Designing a minibinder for an anti-sigma factor antagonist

The binder covers a mixed surface on its target, an anti-sigma factor antagonist from Thermomonosporaceae. Helices supply leucines and isoleucines interspersed with small polar side chains, while neighboring loops add more hydrophobic residues and several acidic ones.

Target sequence: MTQMAASLEEAPQGRLRIHTEYAASCAVLHVHGEIDVLTADVLRERAASAAAPLARPRLVLDLDGVSFCDSSGLNALITVWKAARSRRGDMVVARPPEVCRRILARTGLDQHIGVSPTVAHALRRIASR

Starting binder, 90 residues: GLSEKGIKVLEEMREIIKEFLEGKISPSQAAKKNAKAQKKYGFSKPELAEQYLILQSKFLRIFAIHGDEPSEEKKEGARELLKLVEEALA

Backbone model:
Amino acid sequence: MTQMAASLEEAPQGRLRIHTEYAASCAVLHVHGEIDVLTADVLRERAASAAAPLARPRLVLDLDGVSFCDSSGLNALITVWKAARSRRGDMVVARPPEVCRRILARTGLDQHIGVSPTVAHALRRIASR
Amino acid sequence: GLSEKGIKVLEEMREIIKEFLEGKISPSQAAKKNAKAQKKYGFSKPELAEQYLILQSKFLRIFAIHGDEPSEEKKEGARELLKLVEEALA
Repeated sequence: MTQMAASLEEAPQGRLRIHTEYAASCAVLHVHGEIDVLTADVLRERAASAAAPLARPRLVLDLDGVSFCDSSGLNALITVWKAARSRRGDMVVARPPEVCRRILARTGLDQHIGVSPTVAHALRRIASR
Repeated sequence: GLSEKGIKVLEEMREIIKEFLEGKISPSQAAKKNAKAQKKYGFSKPELAEQYLILQSKFLRIFAIHGDEPSEEKKEGARELLKLVEEALA
């Protein structure tokens, strides 16, 4: 019998799962797990994939399912945001973990990257651009 | 508080900021060096201290958000950040 692929889930990439949906001409990425040095590339790649078919990529990153986000995770958010802006799109973070939200606010990063308390708010915000 | 890993990364950040202020590296080079320092220690448990995350976020705001010109705003922000990093390491 063939060996089950489930044994490969031990890779660090399994610690982050992303579900993408499209709403109101925006890509909404529902992120679950941990965003750190080991998973940040997965976030970047999935965001790039979601943005690729869009002329002006408008991305909402829903972080409600994120249990952990460190400085590598913050850097990944910045990278995704810059990539969307370079194509005259945008990125808004919805529902970040409380520690992450506080850090974004106290350091002023939220003056550059939109932060919203709900996905619905994020969608309205990014559409008004 | 800061972990031993967090302290080592902040010691490298301190030196990176000094190199920028001395005109030896650009903002993008500073950002790349800091990312490399974090990866050097990043396979182990990541640093969770809020103080560390705040310092890293301030670094990113200065060096990763804007263009590559070493503007006076960036230099002023870098001097302020250097002071905070030195206080955290004291």

The structures and binding effects described here all come from computed predictions, and none has been measured. At the start, the binder makes most of its contacts through helix 3, with help from helix 2 and the loop between them. Each new design is built on the working design, the best so far, and replaces it only by ranking higher.

1. Problem: Binder Glu50 forms salt bridges with target Arg102 and Arg106. Binder Arg61, also on helix 3, hydrogen-bonds to the target's Thr107 backbone and Gln111, and lies against Gly108 and Leu109. What do E50Y and R61T do together? Solution: The design ranks lower. It cannot be placed reliably on the target, so its new contacts are unknown. Removing charged, hydrogen-bonding side chains is a plausible cost, but either substitution could be responsible.

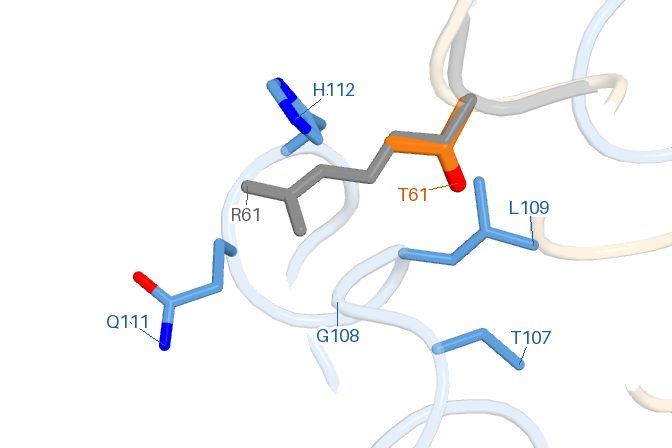
R61T near target Thr107, Gly108, Leu109 and Gln111, with the old side chain gray, the new one orange and target residues blue. Throughout, dashed lines are the polar contacts of just the one model drawn; only those that persist from model to model count as bonds in the text.

2. Problem: Ser57, on binder helix 3, rests against target Thr107. How does the larger, hydrophobic side chain of S57L fare? Solution: The predicted effect is negative. The binding arrangement becomes uncertain, leaving no contacts to explain why, and the starting sequence remains the working design.

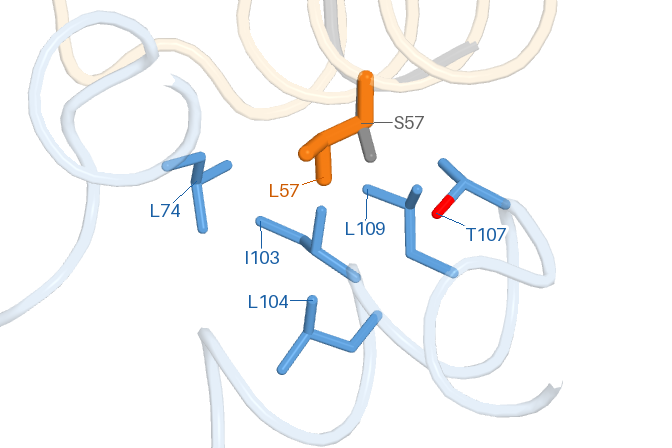
S57L beside target Leu74, Ile103, Thr107 and Leu109.

3. Problem: Binder Arg61 reaches target Thr107, Gly108, Leu109 and Gln111. What happens when R61Y puts an aromatic ring there? Solution: The ranking is about the same, so arginine stays. The tyrosine lies against target Gly108, Leu109 and His112 and hydrogen-bonds to the histidine, which may make up for the lost arginine bonds.

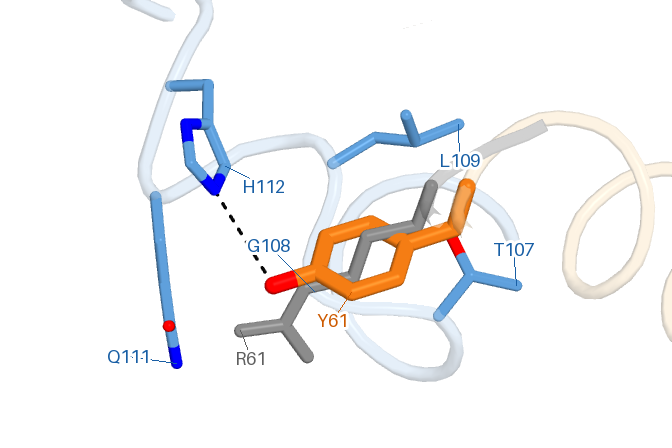
R61Y with target Gly108, Leu109, Gln111 and His112.

4. Problem: Binder Ile54 and Ser57, a turn apart on helix 3, both touch target Thr107. What comes of combining I54D with S57L? Solution: This design ranks far higher and becomes the working design. Binder Asp54 forms a salt bridge with target Arg106, while Leu57 settles among target Ser71, Ile103, Arg106 and Thr107. Other contacts shift: binder Gln38 gains a hydrogen bond to target Ser72, binder Glu50 loses target Arg102, and binder Leu53 leaves target Asp70 and Ser71. Since S57L alone ranks lower, the aspartate may help seat the helix so that leucine fits. I54D is never tested alone, so the credit belongs to the pair.

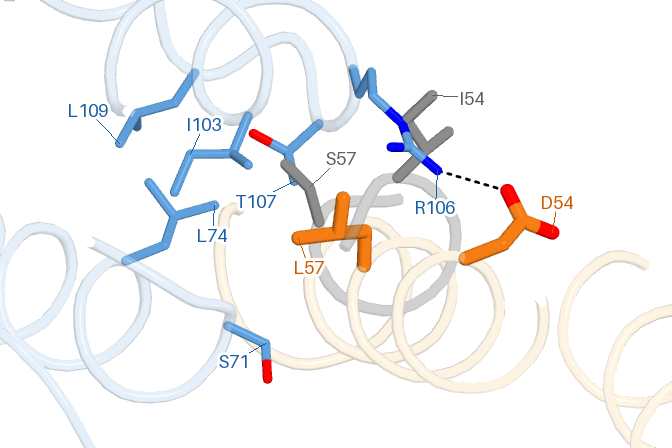
I54D and S57L among target Ser71, Ile103, Arg106 and Thr107.

5. Problem: Ser44, in the binder's connecting loop, only grazes target Leu38. What is the effect of S44Y? Solution: The design comes out behind in the prediction. The tyrosine does make fuller contact with target Leu38, so the contacts do not explain the decline. A bulky ring may be awkward for this loop.

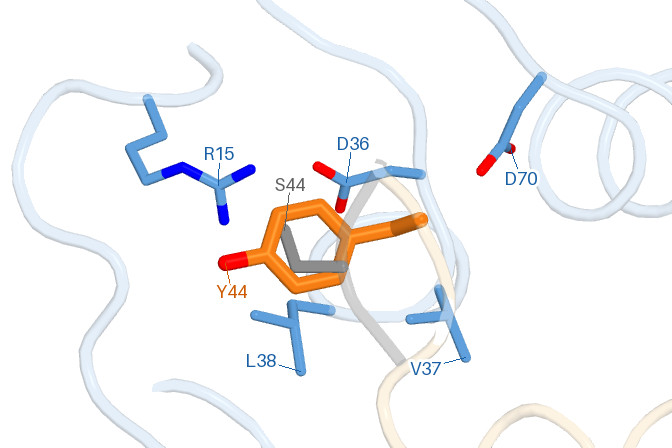
S44Y near target Asp36, Val37 and Leu38.

6. Problem: Lys39, on binder helix 2, touches target Val37 and pairs with target Asp41, while binder Asp54 pairs with target Arg106. Where do K39M and D54E leave the design? Solution: It ranks about level, and neither substitution is kept. Methionine retains the target Val37 contact without the salt bridge, and glutamate hardly engages target Arg106. Binder Lys45 gains contact with target Glu34, while binder Gln38 loses its hydrogen bond to target Ser71. The original charge pairs appear dispensable in this combination.

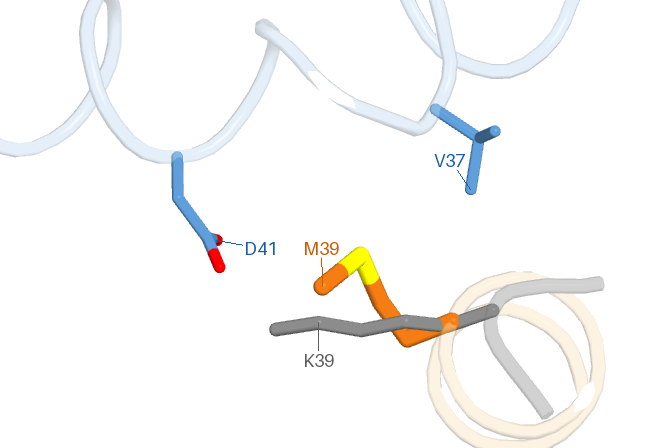
K39M beside target Val37 and Asp41.

7. Problem: In the binder loop, Phe43 brushes target Val37, and Lys45 forms a salt bridge with target Glu34 while lying against target Phe68. How do F43Y and K45M compare? Solution: They rank far worse. Tyrosine still only skims target Val37, and methionine contacts target Asp70 in place of the lysine's partners. Losing the lysine's interactions is the likelier cause, though this design cannot separate the substitutions.

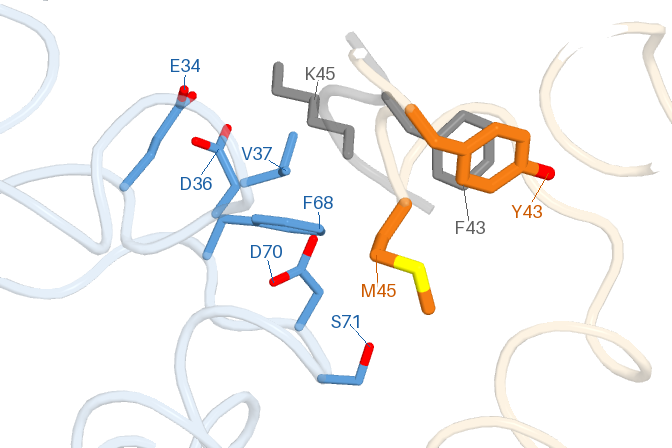
F43Y and K45M with target Glu34, Val37, Phe68 and Asp70.

8. Problem: On binder helix 3, Gln56 touches target Ser71, and Arg61 now rests on target Thr107. What follows when Q56D and R61E make both acidic? Solution: The predicted effect is strongly negative, and no dependable picture of the complex emerges. Extra negative charge may sit poorly near target Asp70 or the backbone carbonyls around target Thr107, but there are no contacts to confirm this.

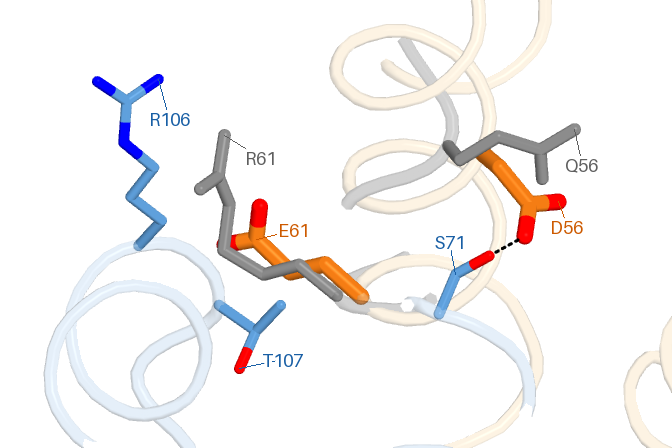
Q56D and R61E near target Ser71, Arg106 and Thr107.

9. Problem: Binder Lys45 spans target Glu34 and Phe68. What does K45S do on its own? Solution: The design ranks far lower, with the binder's placement unresolved. Serine has neither the positive charge to pair with glutamate nor the long carbon chain to lie along an aromatic ring, which probably accounts for the loss.

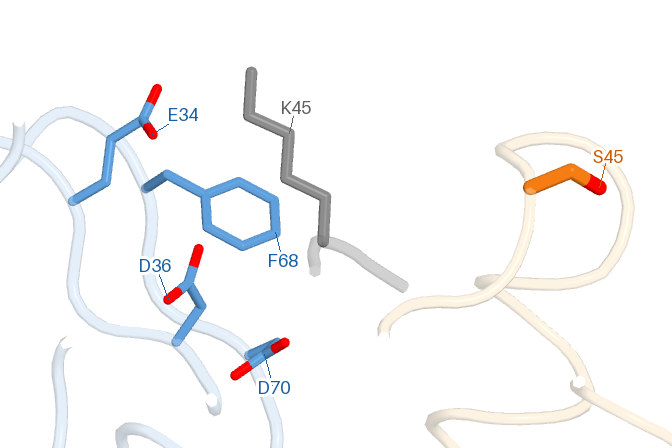
K45S laid onto the earlier design's pose, near target Glu34, Asp36, Phe68 and Asp70.

10. Problem: Binder Ser44 sits at the edge of target Leu38, and binder Gln56 meets target Ser71. How does the design respond to S44F and Q56Y? Solution: It falls far behind in the prediction and has no trustworthy bound arrangement. The rings may crowd the interface, in keeping with the S44Y result, but their separate effects are unknown.

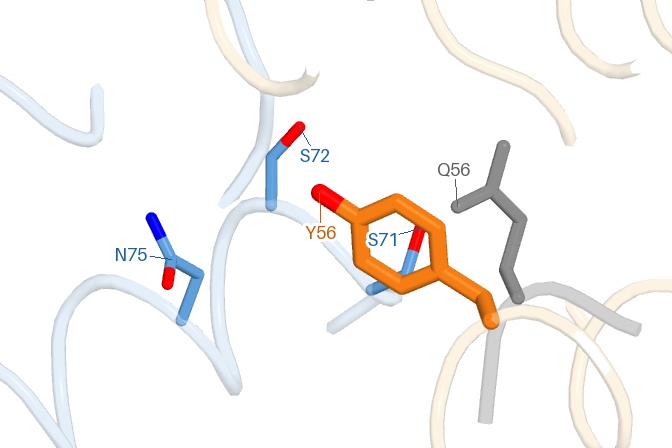
Q56Y beside target Ser71, Ser72 and Asn75.

11. Problem: Ala31, on binder helix 2, has no consistent contact with the target. What does A31N change? Solution: The predicted effect is strongly positive, and the substitution joins the working design. The new asparagine hydrogen-bonds to target Asn75. Its amide can reach a polar partner that alanine's methyl group cannot, plausibly giving helix 2 another anchor.

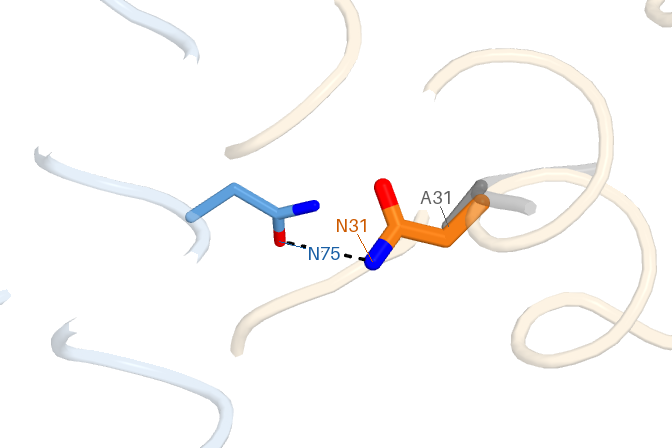
A31N with target Asn75.

12. Problem: Binder loop residues Gly42 and Phe43 make only glancing contact with target Val37, and the phenylalanine also skims target Leu38. What results from G42P with F43V? Solution: The design ranks better, and both are carried forward. Proline nestles against target Val37 and Leu38, while valine lightly touches target Val37 and Asp70. Binder Leu48 also picks up target Phe68, and binder Leu53 regains target Asp70 and Ser71. A stiffer, less bulky loop may fit more closely, though neither substitution is isolated.

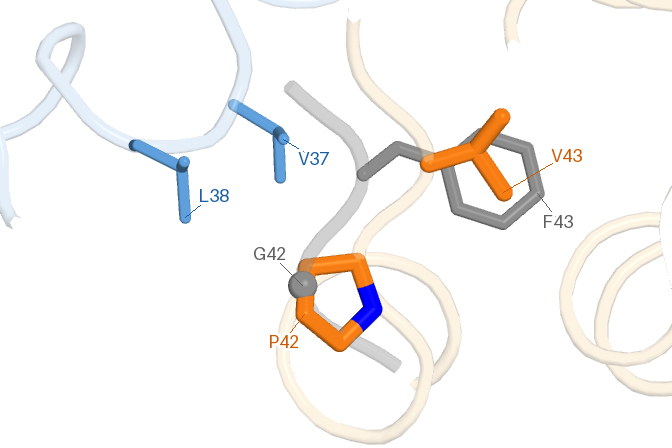
G42P and F43V beside target Val37 and Leu38.

13. Problem: Binder Lys45 engages target Glu34 and Phe68, and binder Leu57 sits among target Ser71, Ile103, Arg106 and Thr107. How do K45Y and L57H fare? Solution: Together they rank far lower. Tyrosine loses the salt bridge and scarcely meets target Phe68, histidine misses target Ile103, and binder Leu53 slips off target Asp70 and Ser71. Both the lost charge and a polar ring in a partly hydrophobic site could contribute.

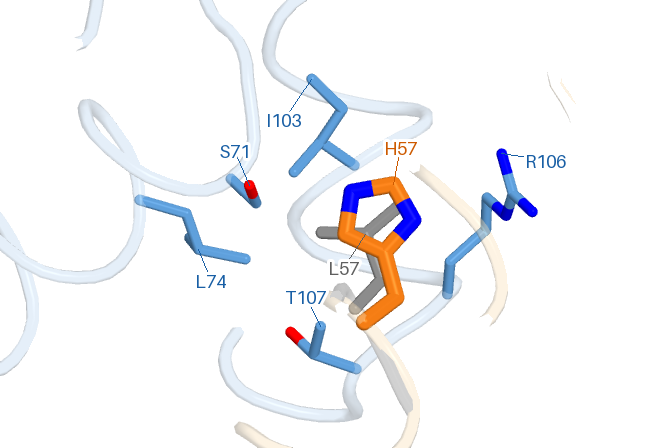
L57H among target Ser71, Ile103, Arg106 and Thr107.

14. Problem: Binder Leu57 fills the space between target Ser71, Ile103, Arg106 and Thr107. Binder Arg61 now hydrogen-bonds to the target's Arg106 backbone and touches Thr107. What happens when L57G and R61A shorten both? Solution: The prediction puts this design far behind. Alanine still contacts target Thr107 but lacks the hydrogen bond, and glycine hardly reaches that threonine. Binder Pro42 also loses its contacts. Gains elsewhere, including a salt bridge from binder Glu50 to target Arg102, apparently cannot compensate, and glycine may also loosen the helix.

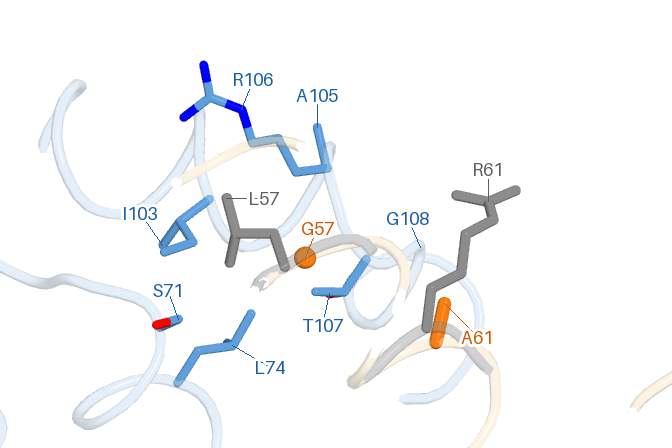
L57G and R61A near target Ser71, Ile103, Arg106 and Thr107.

15. Problem: The binder's own Ser71 lies in a loop and makes no lasting contact with the target. What does S71T do? Solution: The ranking is essentially unchanged, and serine stays. Threonine finds no steady partner either, as might be expected of a conservative change away from the interface.

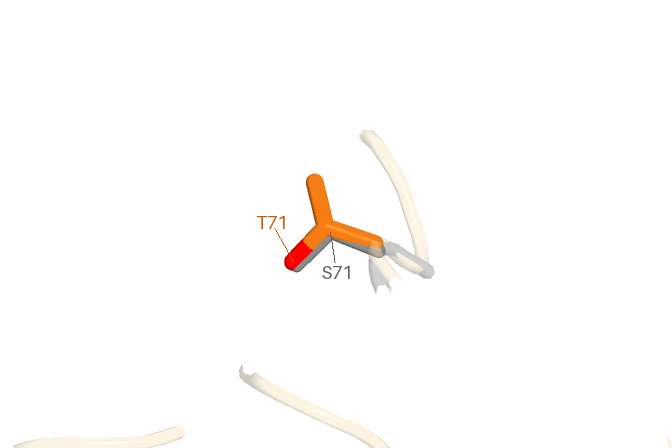
S71T on the binder, with no target residue close enough to draw.

16. Problem: Binder Gln56 now only brushes target Ser71, while binder Arg61 bonds to the target's Arg106 backbone and rests on Thr107. What is the effect of Q56V with R61K? Solution: The design ranks far worse. Valine contacts target Ser71, and lysine keeps target Thr107 but loses the backbone bond. Binder Pro42 also leaves target Leu38, and binder Leu53 leaves target Ser71. Positive charge alone may not replace arginine's hydrogen-bonding geometry, or the branched valine may disturb the helix.

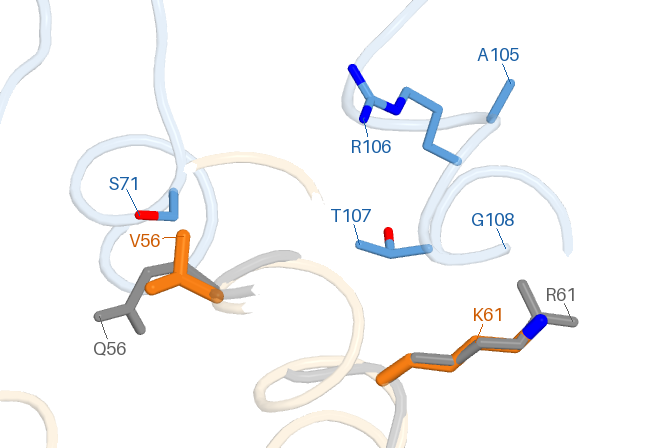
Q56V and R61K with target Ser71, Arg106 and Thr107.

17. Problem: Binder Lys45 pairs with target Glu34 beside Phe68, and Leu60 on binder helix 3 lies against target Ser71, Leu74 and Asn75. Where do K45E and L60M place the design? Solution: It lands far lower in the ranking. Methionine keeps the leucine's partners. Glutamate still touches target Phe68 but brings its negative charge close to target Glu34. That repulsion is the likelier explanation, although a cost from methionine cannot be excluded.

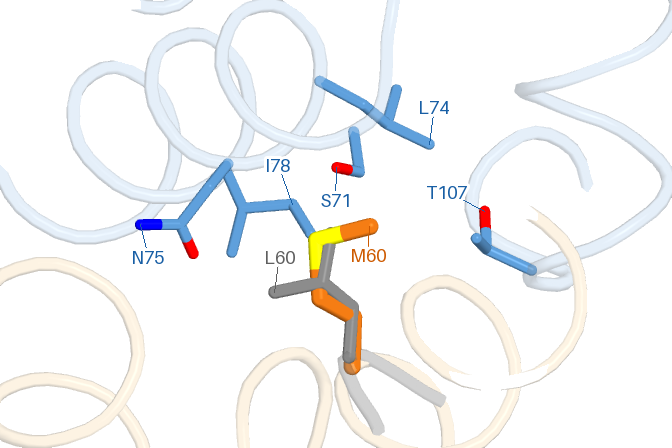
L60M beside target Ser71, Leu74, Asn75 and Ile78.

18. Problem: Binder Asn31 hydrogen-bonds to target Asn75, and binder Ser44 skirts target Asp36, Val37 and Leu38. What comes of N31A with S44T? Solution: The prediction is roughly a tie, so the working design stands. Alanine gives up the hydrogen bond, threonine leans on target Leu38, and binder Gln56 gains contact with target Ser71. Given the large earlier effect of A31N, these contacts may offset the loss, or the bond may matter less with the remodelled loop.

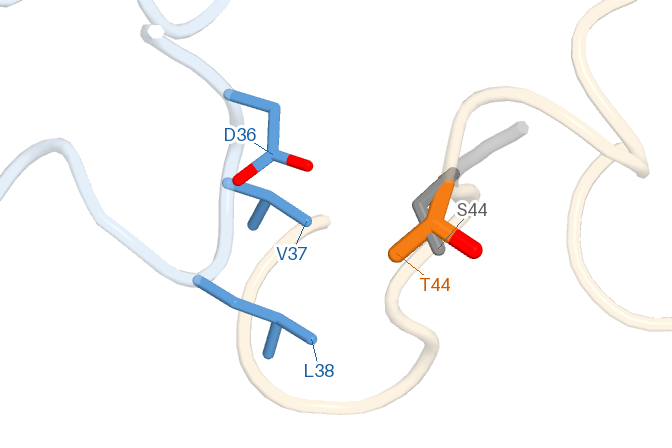
S44T near target Asp36, Val37 and Leu38.

19. Problem: Binder Lys45 and Asp54 form salt bridges with target Glu34 and Arg106, respectively. How do K45I and D54P compare? Solution: The predicted effect is large and negative. Isoleucine keeps the lysine's contact with target Phe68 but cannot pair charges, and proline only grazes target Arg106. Binder Glu50 loses its bridge to that arginine too, and binder Pro42 leaves target Val37 and Leu38. Lost charge pairing and a proline-distorted helix 3 are both plausible causes.

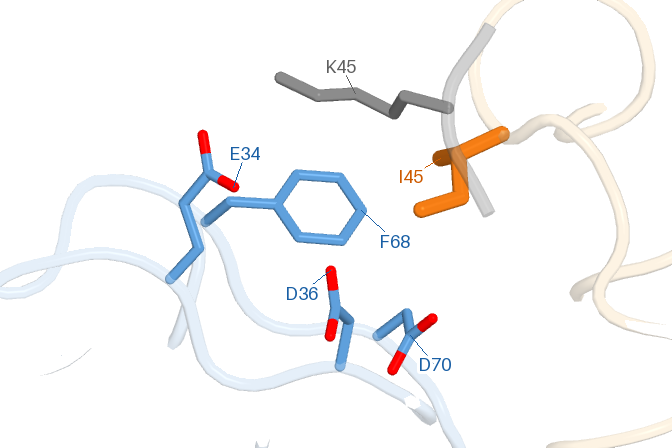
K45I with target Glu34, Asp36, Phe68 and Asp70.

The best design overall is design 12, which carries A31N, G42P, F43V, I54D and S57L. It ranks far higher than the start, and its interface is predicted with confidence.

Final sequence: GLSEKGIKVLEEMREIIKEFLEGKISPSQANKKNAKAQKKYPVSKPELAEQYLDLQLKFLRIFAIHGDEPSEEKKEGARELLKLVEEALA

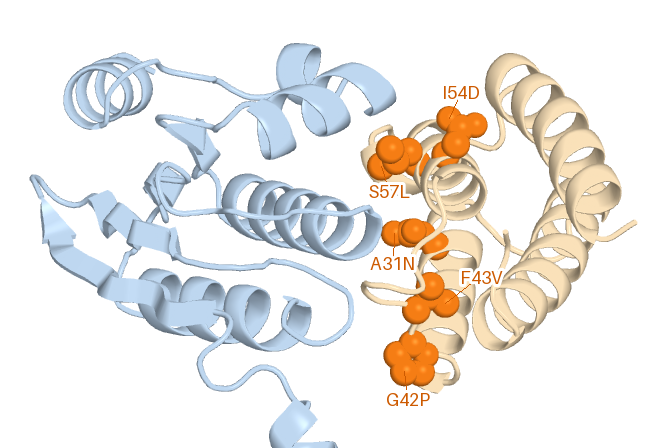
The whole final complex, with the target pale blue, the binder pale orange and side chains that differ from the start as orange spheres.

Against this target, the predictions favor a hydrophobic face on binder helix 3. Leu53, Leu57, Leu60, Ala64 and Ile65 cover the target surface around Ser71, Leu74, Ile78, Ile103 and Thr107. Beside that face, the binder's acidic Glu50 and Asp54 pair with target Arg106. Leu57 and Asp54 are best taken together, since leucine alone ranks lower. Binder position 61 suits arginine, which reaches the target backbone, although tyrosine does about as well in the starting design.

In the binder loop, the clearest preference is for Lys45, long and positive, against target Glu34 and Phe68: every design that replaces it ranks far lower. Binder Pro42 and Val43 are favored as a pair, with the proline on target Val37 and Leu38. Helix 2 adds polar links from binder Asn31, Gln38 and Lys39 to target Asn75, Ser72 and Asp41, respectively, though the asparagine and lysine can each be lost in some combinations.

The predictions argue against removing or reversing the charge at binder position 45 and against aromatic bulk at 44. With less certainty, because the substitutions come in pairs, they also disfavor proline at 54, glycine or histidine at 57, and short, acidic or lysine side chains at 61.